# Side-chain swaps in a nanobody against prefoldin subunit 3

The target, prefoldin subunit 3: MEEIRKTCDFKRRIEMSRKADDEPKEGSTAESSVKPHMGIPKAIFVGDVDTFMASPENNNNADLVLKRFDEQHSKYKFMEFNLAAKKRKLKNQIFDFQKSIDMIQILATHKNKKENLDTQFLLSEQVYMKATIPPTDTVLLWLGANVMLEFELEEAKLLLLKNLAAAKKSLGIVESDLDFLRDQFTTTEVNRARVFNWDVKRNKAAKP

The starting nanobody, numbered sequentially along its chain: EVQLVESGGGLVQAGGSLRLSCVASGITDGLFLAAWYRQPPGNERDWVATIGIKTIKYADSVKGRFTVSRDNAKNTLYLQMNSLEPEDTATYYCWDFLNGIWGQGTLVTVSS

Folding the sequences together gives this model.
């Protein structure tokens, strides 16, 4: 039963979702801005490149600035990779919850009609057995963390519907974060290209 | 993000009582299916109790001594532990089945 214990350890882990609160939240007009992108640094579009490069932290050093943009680019790619994995996991969970809810509804229908449900279940890899399920009032839910508990059909359905709704909310947040991240990635690439072109222009002017 | 934080652990003499709390943050729909687990020193994490919407279940070792409850207005899960025994010594964790997350744990030590 190692899979049961690994399920207990498969709690979500998103360290980047809580990345440093040093990112400015300029959308402080909360009524219009509803989705802060926690842990995703905002990329600031470089306005006047000459002024930006002349600043004390940059000191007209194109190699240093380009290196910083490359590092930021790598951070965004890492965040994108983790969010994409979370998105896939959430989509799979939503599918599984929906299937389980549909099965409970089938059982509830057969309970209400006082009808047996004929089915097949897997005994081993390629061997199935026919089974008849009488009208039933309860199901066993595997809850993870090495626990399986019996619930009445109505309670089981309600629990799964709440979990489905929570998973859908989480998916919406992840999709919004991915869209935001793509914008930051694009801004960083544009900034990098502008500094690169500034450097080429400056070197041509310095070289006779 | 959903986080669980347990509190209320400490040192208590056998026969005593403690009340543990687990405060959930970042939950919009409440703690509708949650549980307490405990990990004795040097052992694996054991199930203690589960509370659903109306279903409440206990491990045989704690029936009659422990009571799980919930305050959804505060997003808080409680474990009232009475008649504590040295065998109850463990780090106690809360678990939210709907979000699949653990708290960080609170240590309970029962001295004889």
């Amino acid at each position: 039963m190692e899979e049961i214990r690994k399920t207990c350890d498969f709690k979500r882990r998103i360290e980047m979702s809580r990345k440093a609160d040093d990112e400015p939240k300029e959308g402080s007009t909360a009524e219009s801005s509803v989705k802060p992108h926690m842990g995703i640094p905002k990329a600031i579009f470089v306005g006047d490149v000459d002024t930006f490069m002349a600043s004390p932290e940059n000191n007209n050093n194109a190699d240093l600035v380009l290196k910083r943009f490359d590092e930021q680019h790598s951070k965004y790619k890492f965040m994108e990779f983790n969010l994409a994995a979370k998105k896939r996991k959430l989509k799979n969970q939503i599918f599984d919850f929906q299937k389980s809810i549909d099965m409970i509804q089938i059982l509830a229908t057969h309970k209400n009609k006082k009808e047996n449900l004929d089915t097949q279940f897997l005994l081993s890899e390629q061997v199935y057995m026919k089974a008849t399920i009488p009208p039933t009032d309860t199901v066993l839910l595997w809850l993870g963390a090495n626990v399986m508990l019996e619930f009445e059909l109505e309670e089981a359905k309600l629990l799964l519907l709440k979990n489905l709704a929570a998973a859908k909310k989480s998916l919406g947040i992840v999709e919004s974060d991915l869209d935001f991240l793509r914008d930051q990635f694009t801004t960083t690439e544009v900034n990098r290209a502008r500094v690169f072109n500034w450097d080429v222009k400056r070197n041509k002017a310095a070289k006779p | 993000e959903v986080q669980l934080v347990e509190s209320g652990g400490g040192l208590v003499q056998a026969g005593g009582s403690l009340r543990l709390s687990c405060v959930a943050s970042g939950i919009t729909d409440g703690l509708f299916l949650a549980a307490w687990y405990r990990q004795p020193p040097g052992n694996e994490r054991d199930w203690v109790a589960t509370i659903g919407i109306k279903t409440i279940k206990y491990a045989d070792s704690v029936k009659g001594r422990f009571t799980v409850s919930r305050d959804n207005a505060k997003n808080t899960l409680y474990l009232q532990m009475n008649s504590l025994e040295p065998e109850d010594t463990a780090t106690y964790y809360c678990w939210d089945f709907l979000n699949g997350i653990w708290g960080q744990g609170t240590l309970v030590t029962v001295s004889s």

All structures and outcomes here were computed, and none was confirmed by experiment.

## Leu33Phe/Gly100Pro

Leu33, in the binder's CDR1, rested against target Leu143, Phe151 and Leu159, while Gly100 in CDR3 had no stable partner. With Leu33Phe/Gly100Pro, predicted binding fell below that of the starting design, which remained the incumbent.

Phe33 reached the same hydrophobic residues from a shifted pose, and Pro100 touched nothing consistently. The ring may have been too bulky, or proline may have constrained CDR3.

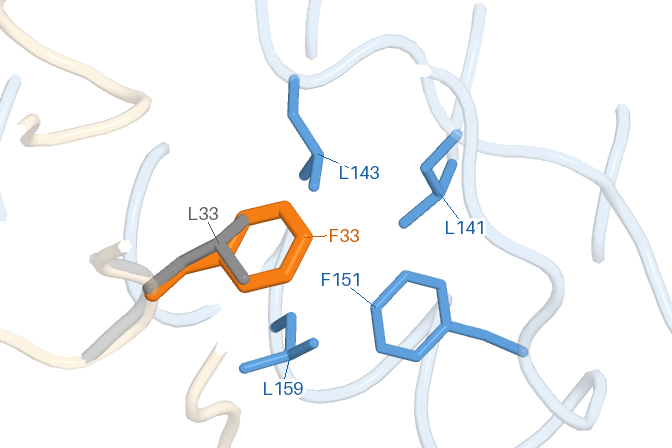
Leu33Phe by target Leu143, Phe151 and Leu159, with the old side chain overlaid in gray, the new one orange and target residues blue. Dashes in these pictures mark polar contacts in a single prediction; some don't hold up in repeat predictions, and the text doesn't count them.

## Leu33Pro/Gly52Ala

Leu33 was swapped again, this time with Gly52 of CDR2, which only grazed target Glu155. When evaluated, Leu33Pro/Gly52Ala helped predicted binding, and the mutant became the incumbent.

Pro33 kept only the contact with target Leu159, while the methyl of Ala52 settled against Phe151 and Leu159. The pose moved, binder Trp102 left target Ala145, and the backbone of binder Asp29, Gly30 and Phe32 formed hydrogen bonds to target Lys162. Trading bulk between the loops plausibly seated CDR1 better, though neither swap was tested alone.

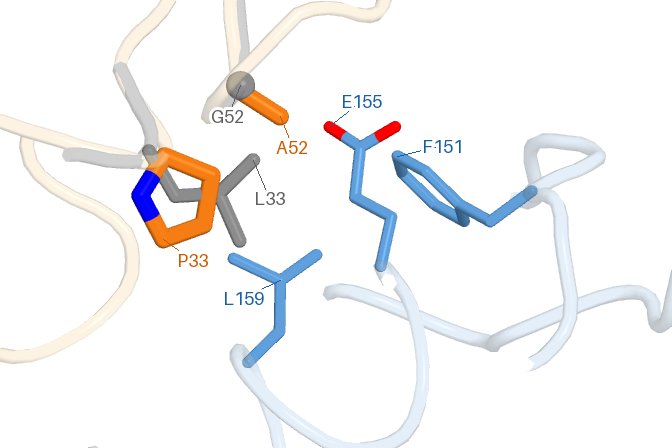
Leu33Pro and Gly52Ala by target Phe151, Glu155 and Leu159, with the old binder overlaid.

## Asp29Ser/Thr55Arg

Binder Asp29 bonded to target Lys162 through its backbone. Thr55 in CDR2 lay against target Phe151 and hydrogen-bonded to Glu155 through both backbone and side chain. In the incumbent, Asp29Ser/Thr55Arg appeared highly unfavorable to predicted binding.

No reliable pose emerged. Arginine might seem suited to a nearby glutamate, but probably could not reproduce threonine's short-range fit.

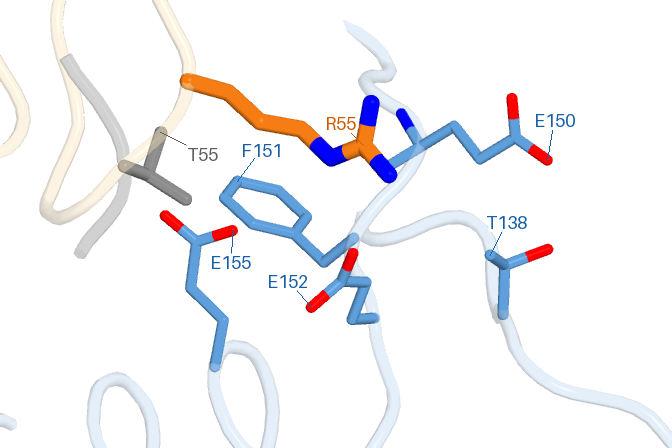
Thr55Arg near target Phe151, Glu152 and Glu155.

## Ala52Gly/Gly100Ala

Binder Ala52 contacted target Phe151 and Leu159, whereas Gly100 had no lasting contact. The Ala52Gly/Gly100Ala mutant was predicted to engage the target less strongly than the incumbent did.

Gly52 merely brushed target Glu155 and Leu159, and Ala100 found no partner. The binder shifted, and its Asp29 and Leu98 lost target Lys162. This suggested that the methyl at 52 filled useful space, although a cost from Ala100 could not be excluded.

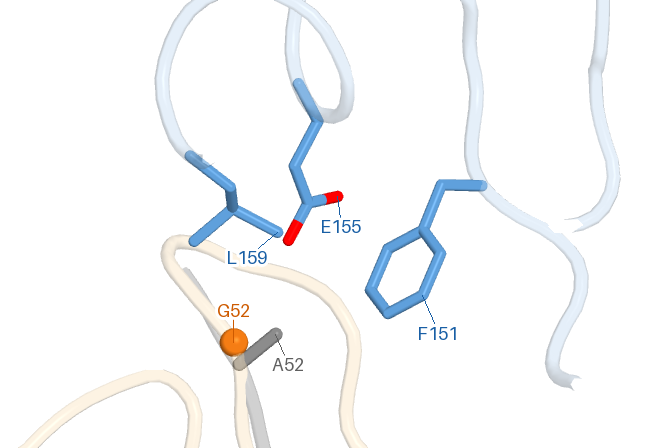
Ala52Gly beside target Phe151, Glu155 and Leu159.

## Phe32Leu/Gly100Ala

Binder Phe32 leaned on target Leu159 and Lys162, its backbone also bonding to the lysine; Gly100 was unengaged. The Phe32Leu/Gly100Ala mutant was expected to bind less avidly than the incumbent.

Leu32 retained only the packing against target Lys162, which binder Gly30 and Leu98 released as the pose shifted. A smaller side chain perhaps could not span both target residues, but Ala100, still without a partner, again clouded the attribution.

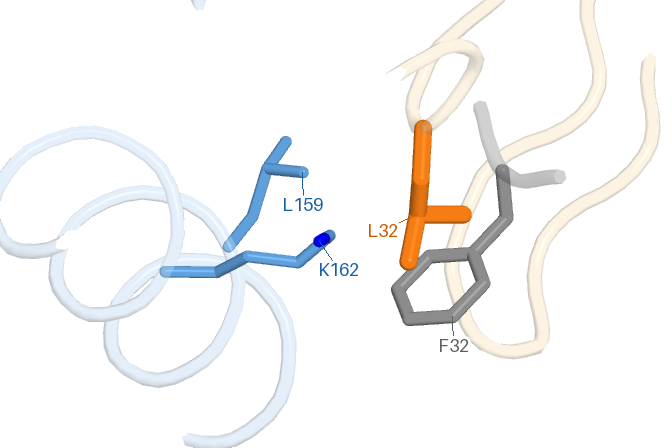
Phe32Leu next to target Leu159 and Lys162.

## Phe32Leu/Ala52Arg

Binder Phe32 and Ala52 both touched target Leu159, the former also reaching Lys162 and the latter Phe151. With Phe32Leu/Ala52Arg, computed binding dropped far below the incumbent's.

The complex could not be placed with confidence. Leu32 had appeared in a milder loss, so suspicion fell on Arg52, a long, charged side chain in a nonpolar space that had accommodated a methyl.

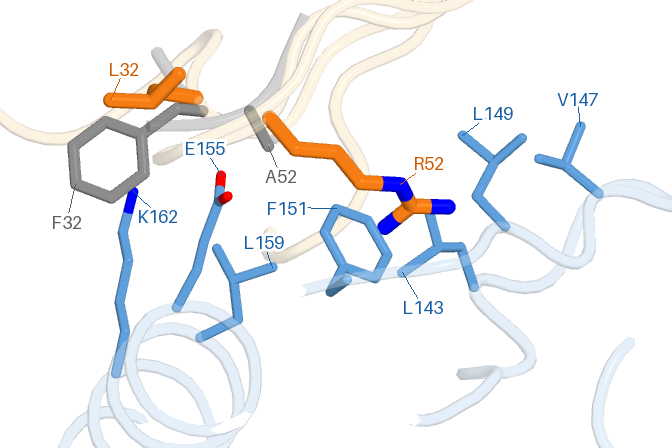
Phe32Leu and Ala52Arg laid onto the earlier pose, near target Phe151, Leu159 and Lys162.

## Gly30Leu/Thr50Lys

The backbone of binder Gly30 bonded to target Lys162, and Thr50 in CDR2 rested on Leu149. On evaluation, Gly30Leu/Thr50Lys severely hurt predicted binding.

No dependable arrangement was found. Lys50 may have brought charge against a hydrophobic strand, and Leu30 may have restricted the CDR1 backbone.

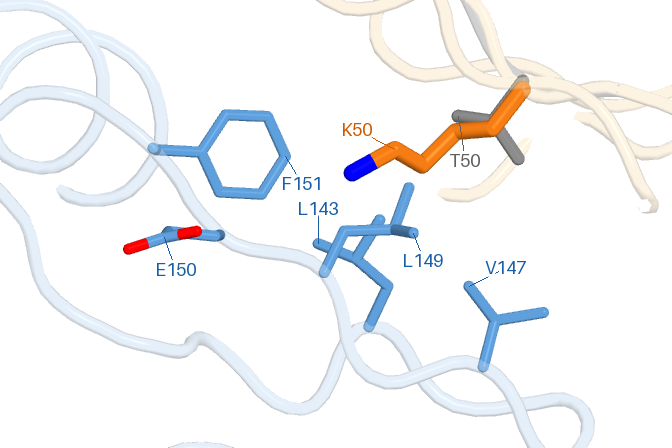
Thr50Lys laid onto the earlier pose, near target Val147, Leu149 and Phe151.

## Pro33Phe/Leu98Met

Binder Pro33 touched target Leu159, and Leu98 in CDR3 lay along Lys162, Asn163 and Ala166. Pro33Phe/Leu98Met seemed strongly unfavorable to modelled binding.

Met98 kept leucine's partners, and Phe33 added target Leu143 and Phe151. Yet the pose shifted, and binder residues 29, 30 and 32 lost their backbone bonds to target Lys162. The ring probably gained its packing by displacing CDR1.

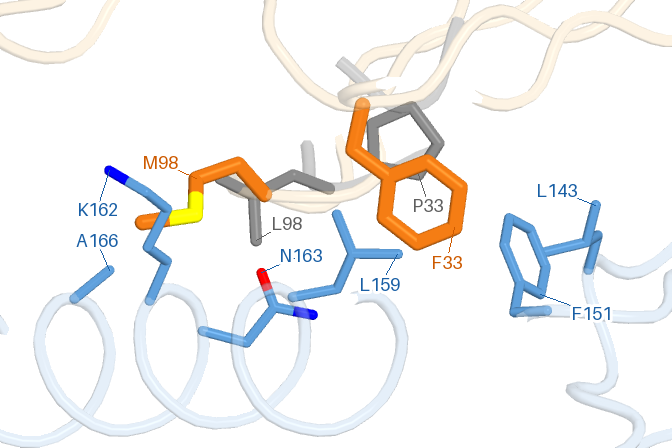
Pro33Phe and Leu98Met among target Leu143, Phe151, Leu159, Lys162 and Asn163.

## Gly30Tyr/Ile53Val

Binder Gly30 bonded to target Lys162. Ile53 in CDR2 covered target Glu155, Leu158 and Leu159, with a backbone bond to the glutamate. In the prediction, the Gly30Tyr/Ile53Val mutant engaged the target less strongly than the incumbent.

Val53 preserved isoleucine's contacts, but Tyr30 had no steady partner, and binder Asp29 and Phe32 lost their bonds to target Lys162. New bonds formed to target Asn163 and the Leu143 backbone, apparently without compensating. Disturbance of CDR1 was the likelier cause.

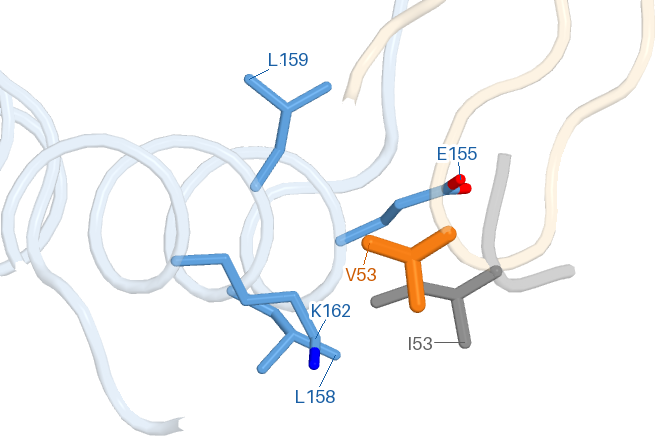
Ile53Val against target Glu155, Leu158 and Leu159.

## Thr50Ser/Thr55Ser

Binder Thr50 sat on target Leu149, while Thr55 joined Phe151 and Glu155. The Thr50Ser/Thr55Ser mutant was expected to bind far less avidly than the incumbent.

It yielded no trustworthy pose. Serine keeps the hydroxyl but lacks the methyl, so threonine's packing or branched shape presumably mattered at one or both sites.

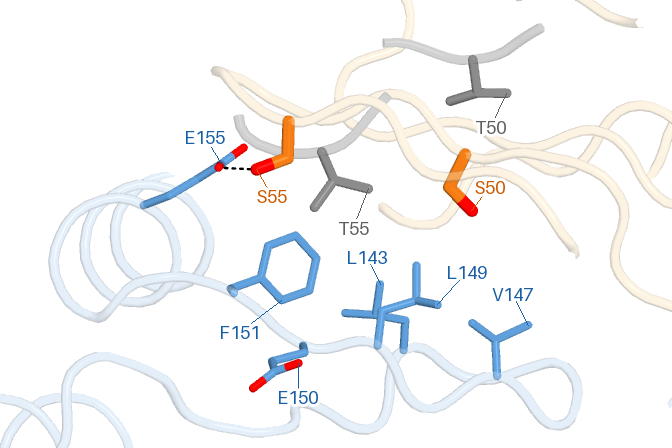
Thr50Ser and Thr55Ser near target Leu149, Phe151 and Glu155.

## Asp29Glu/Thr55Ile

Binder Asp29 offered its backbone to target Lys162, and Thr55 offered its hydroxyl and backbone to Glu155. With Asp29Glu/Thr55Ile, predicted binding fell steeply.

Glu29 formed a salt bridge with target Lys169. Ile55 lay against target Phe151 and Glu155 but made no hydrogen bond, and the shifted binder also lost backbone bonds from Ile53 to target Glu155 and from CDR1 to Lys162. Together with the serine mutant, this suggested that position 55 needed both hydroxyl and methyl.

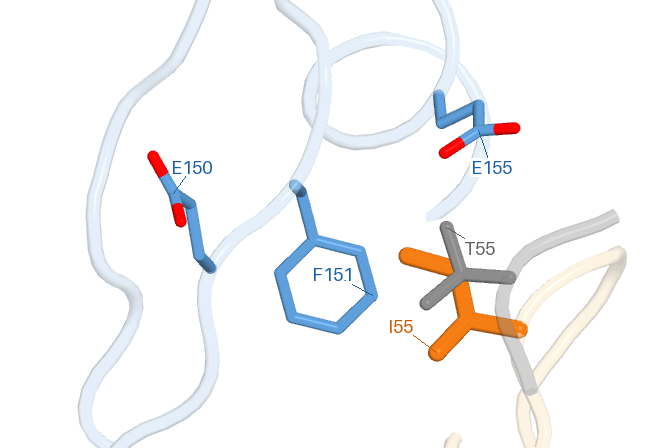
Thr55Ile beside target Phe151 and Glu155.

## Gly30Ala/Thr50Ala

Binder Gly30 was bonded to target Lys162, and Thr50 covered Leu149. When assessed, Gly30Ala/Thr50Ala hurt computed binding.

Ala50 scarcely reached target Leu149, and CDR1 lost its backbone bonds to Lys162 as the pose moved. Even a methyl at 30 may have disturbed that loop. Because trimming Thr50 was less damaging here, the large loss with the paired serines may have owed more to position 55.

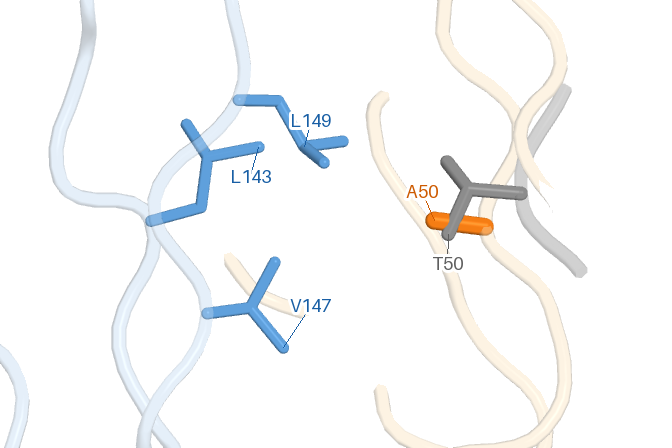
Thr50Ala by target Leu143, Val147 and Leu149.

## Gly30Glu/Gly100His

Of these binder glycines, Gly30 bonded to target Lys162 and Gly100 had no regular partner. Placed in the incumbent, Gly30Glu/Gly100His appeared unfavorable to predicted binding.

His100 reached target Asp21, but Glu30 made no lasting contact despite the nearby lysine. The binder shifted, and its Asp29 and Phe32 again lost their bonds to target Lys162. Such varied replacements at 30 had accompanied losses that glycine's backbone freedom seemed the relevant property.

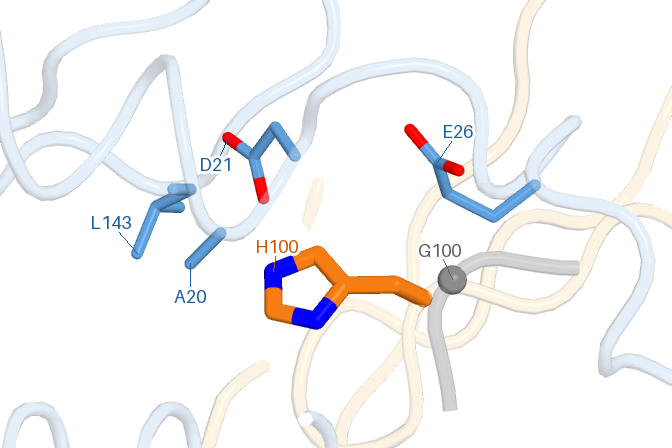
Gly100His near target Ala20 and Asp21.

## Trp95Leu/Phe97Tyr

In the binder's CDR3, Trp95 rested on target Ala145, and Phe97 on Leu143 and Val147. The Trp95Leu/Phe97Tyr mutant was predicted to engage the target more strongly than the incumbent, and replaced it.

Leu95 only skimmed target Ala145, Tyr97 kept Leu143 alone, and binder Trp102 returned to Ala145. Removing the bulky indole may have let the framework approach this target loop, but the contacts did not clearly explain the gain or assign it to either swap.

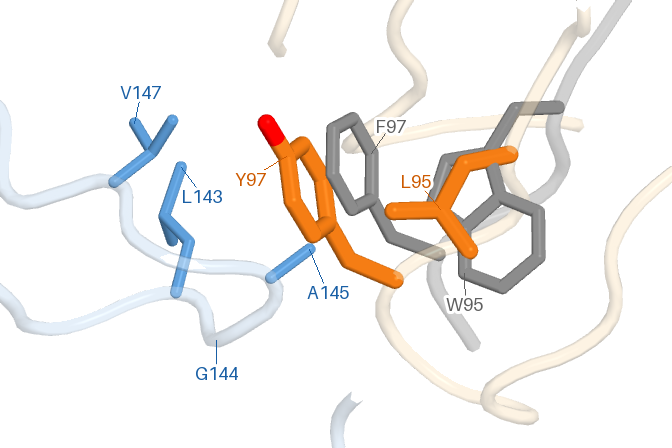
Trp95Leu and Phe97Tyr by target Leu143, Ala145 and Val147.

## Ile53Arg/Lys54Asp

Binder Ile53 lay on target Glu155, Leu158 and Leu159, and Lys54 formed a salt bridge with Glu152. Both backbones bonded to target Glu155. The Ile53Arg/Lys54Asp mutant was expected to bind much less avidly than the new incumbent.

Its placement was unresolved. Asp54 would face an acidic patch, and Arg53 would bring charge to the leucines; either could account for the loss.

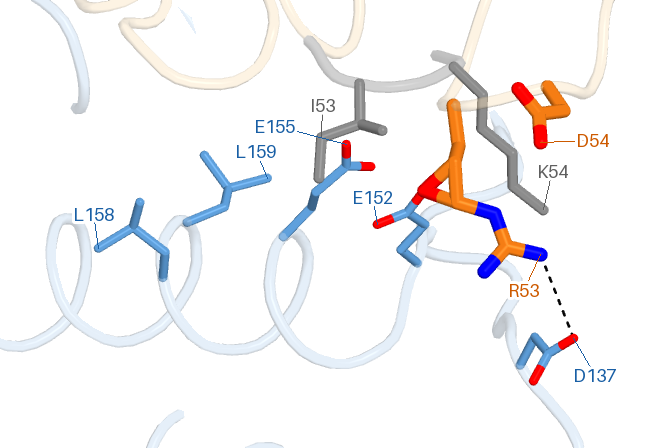
Ile53Arg and Lys54Asp near target Glu152, Glu155, Leu158 and Leu159.

## Thr55Gly/Asn99Tyr

Binder Thr55 engaged target Phe151 and Glu155, whereas Asn99 in CDR3 had no persistent contact. With Thr55Gly/Asn99Tyr, modelled binding was sharply down.

No credible pose resulted. Glycine removed both hydroxyl and methyl, in keeping with the earlier losses at 55, though Tyr99 may have contributed.

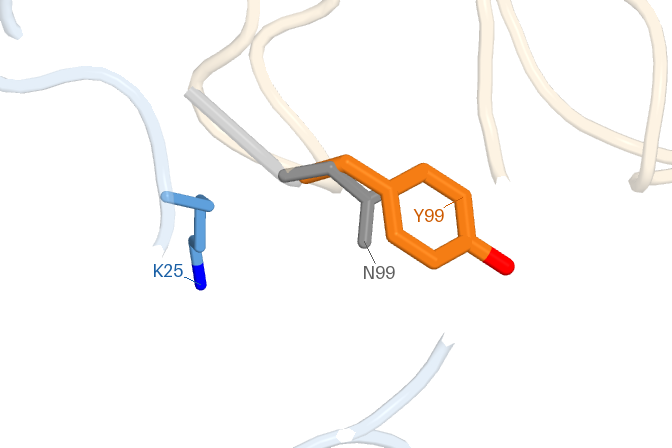
Asn99Tyr laid onto the earlier pose, near target Lys25.

## Lys57Tyr/Asn99Glu

Lys57 in the binder's CDR2 lay against target Leu149, and Asn99 was unengaged. On evaluation, Lys57Tyr/Asn99Glu greatly hurt predicted binding.

The nanobody adopted a different pose, with Tyr57 against target Phe45, Thr187 and Val190 and hydrogen-bonded to Thr187. Glu99 found no partner. These contacts belonged to another surface and did not explain why the original fit was lost.

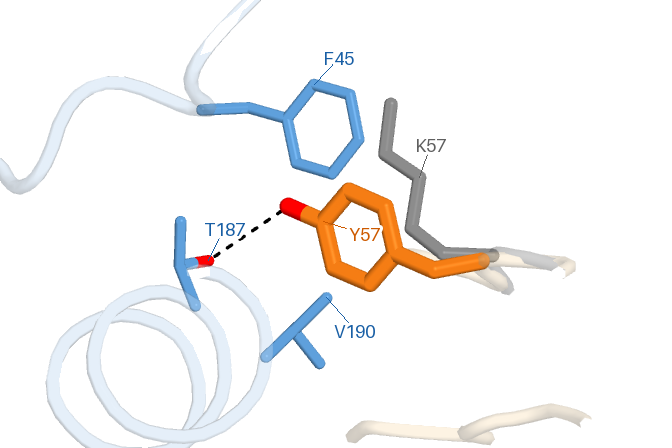
Lys57Tyr by target Phe45, Thr187 and Val190, with the old binder overlaid.

## Phe32Leu/Ala52Arg with Leu95 and Tyr97

This pair returned in the revised CDR3 background, where binder Phe32 still met target Leu159 and Lys162, and Ala52 met Phe151 and Leu159. Phe32Leu/Ala52Arg seemed highly unfavorable to predicted binding here too.

Again no pose was reliable. The altered CDR3 presumably made no more room for arginine beneath CDR2.

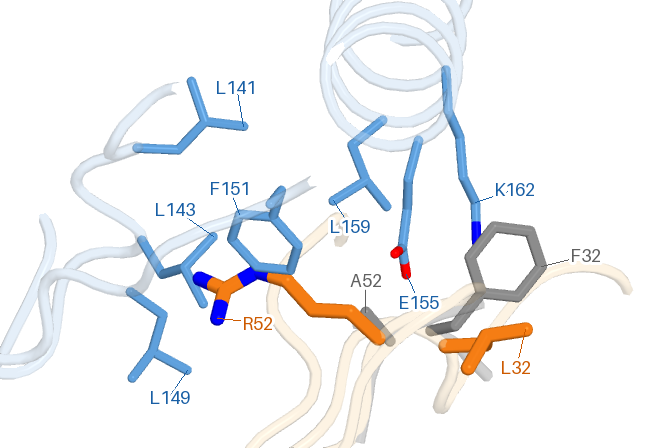
Phe32Leu and Ala52Arg laid onto the earlier pose, among target Phe151, Glu155, Leu159 and Lys162.

## What the target favored

The best design carried Leu33Pro/Gly52Ala and Trp95Leu/Phe97Tyr. It was predicted to bind far better than the starting nanobody, through a confidently modelled interface.

Its sequence: EVQLVESGGGLVQAGGSLRLSCVASGITDGLFPAAWYRQPPGNERDWVATIAIKTIKYADSVKGRFTVSRDNAKNTLYLQMNSLEPEDTATYYCLDYLNGIWGQGTLVTVSS

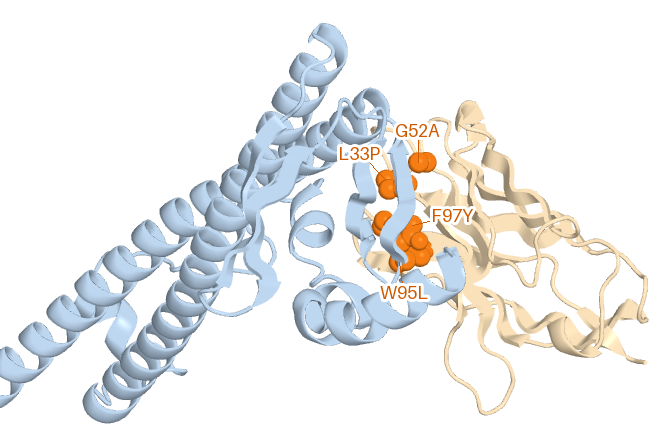
The final complex, with the target pale blue, the binder pale orange and side chains that differ from the start as orange spheres.

The predictions favored small, nonpolar residues against target Phe151 and Leu159, namely binder Pro33 and Ala52. Target Lys162 was best served by CDR1 backbone bonds, with glycine at 30 and an aromatic ring at 32. At the acidic patch, the favored CDR2 had hydrophobic Ile53 on target Leu158 and Leu159, positive Lys54 facing Glu152, and Thr55 combining a hydroxyl for Glu155 with a methyl for Phe151.

Binder Thr50 and Lys57 covered target Leu149, Tyr97 met Leu143 with the smaller Leu95 nearby, and Leu98 lay along the helix at Lys162. Framework Tyr37, Trp47 and Trp102, never swapped, completed the contact around target Ala145 and Val147.

Since every swap came paired, individual preferences remained inferences. The predictions argued against phenylalanine at 33, long charged side chains at 50, 52 and 53, an acid at 54, and replacing Gly30, Thr55 or possibly Gly100. They also disfavored extra contacts gained at the expense of the hydrogen bonds to target Glu155 and Lys162.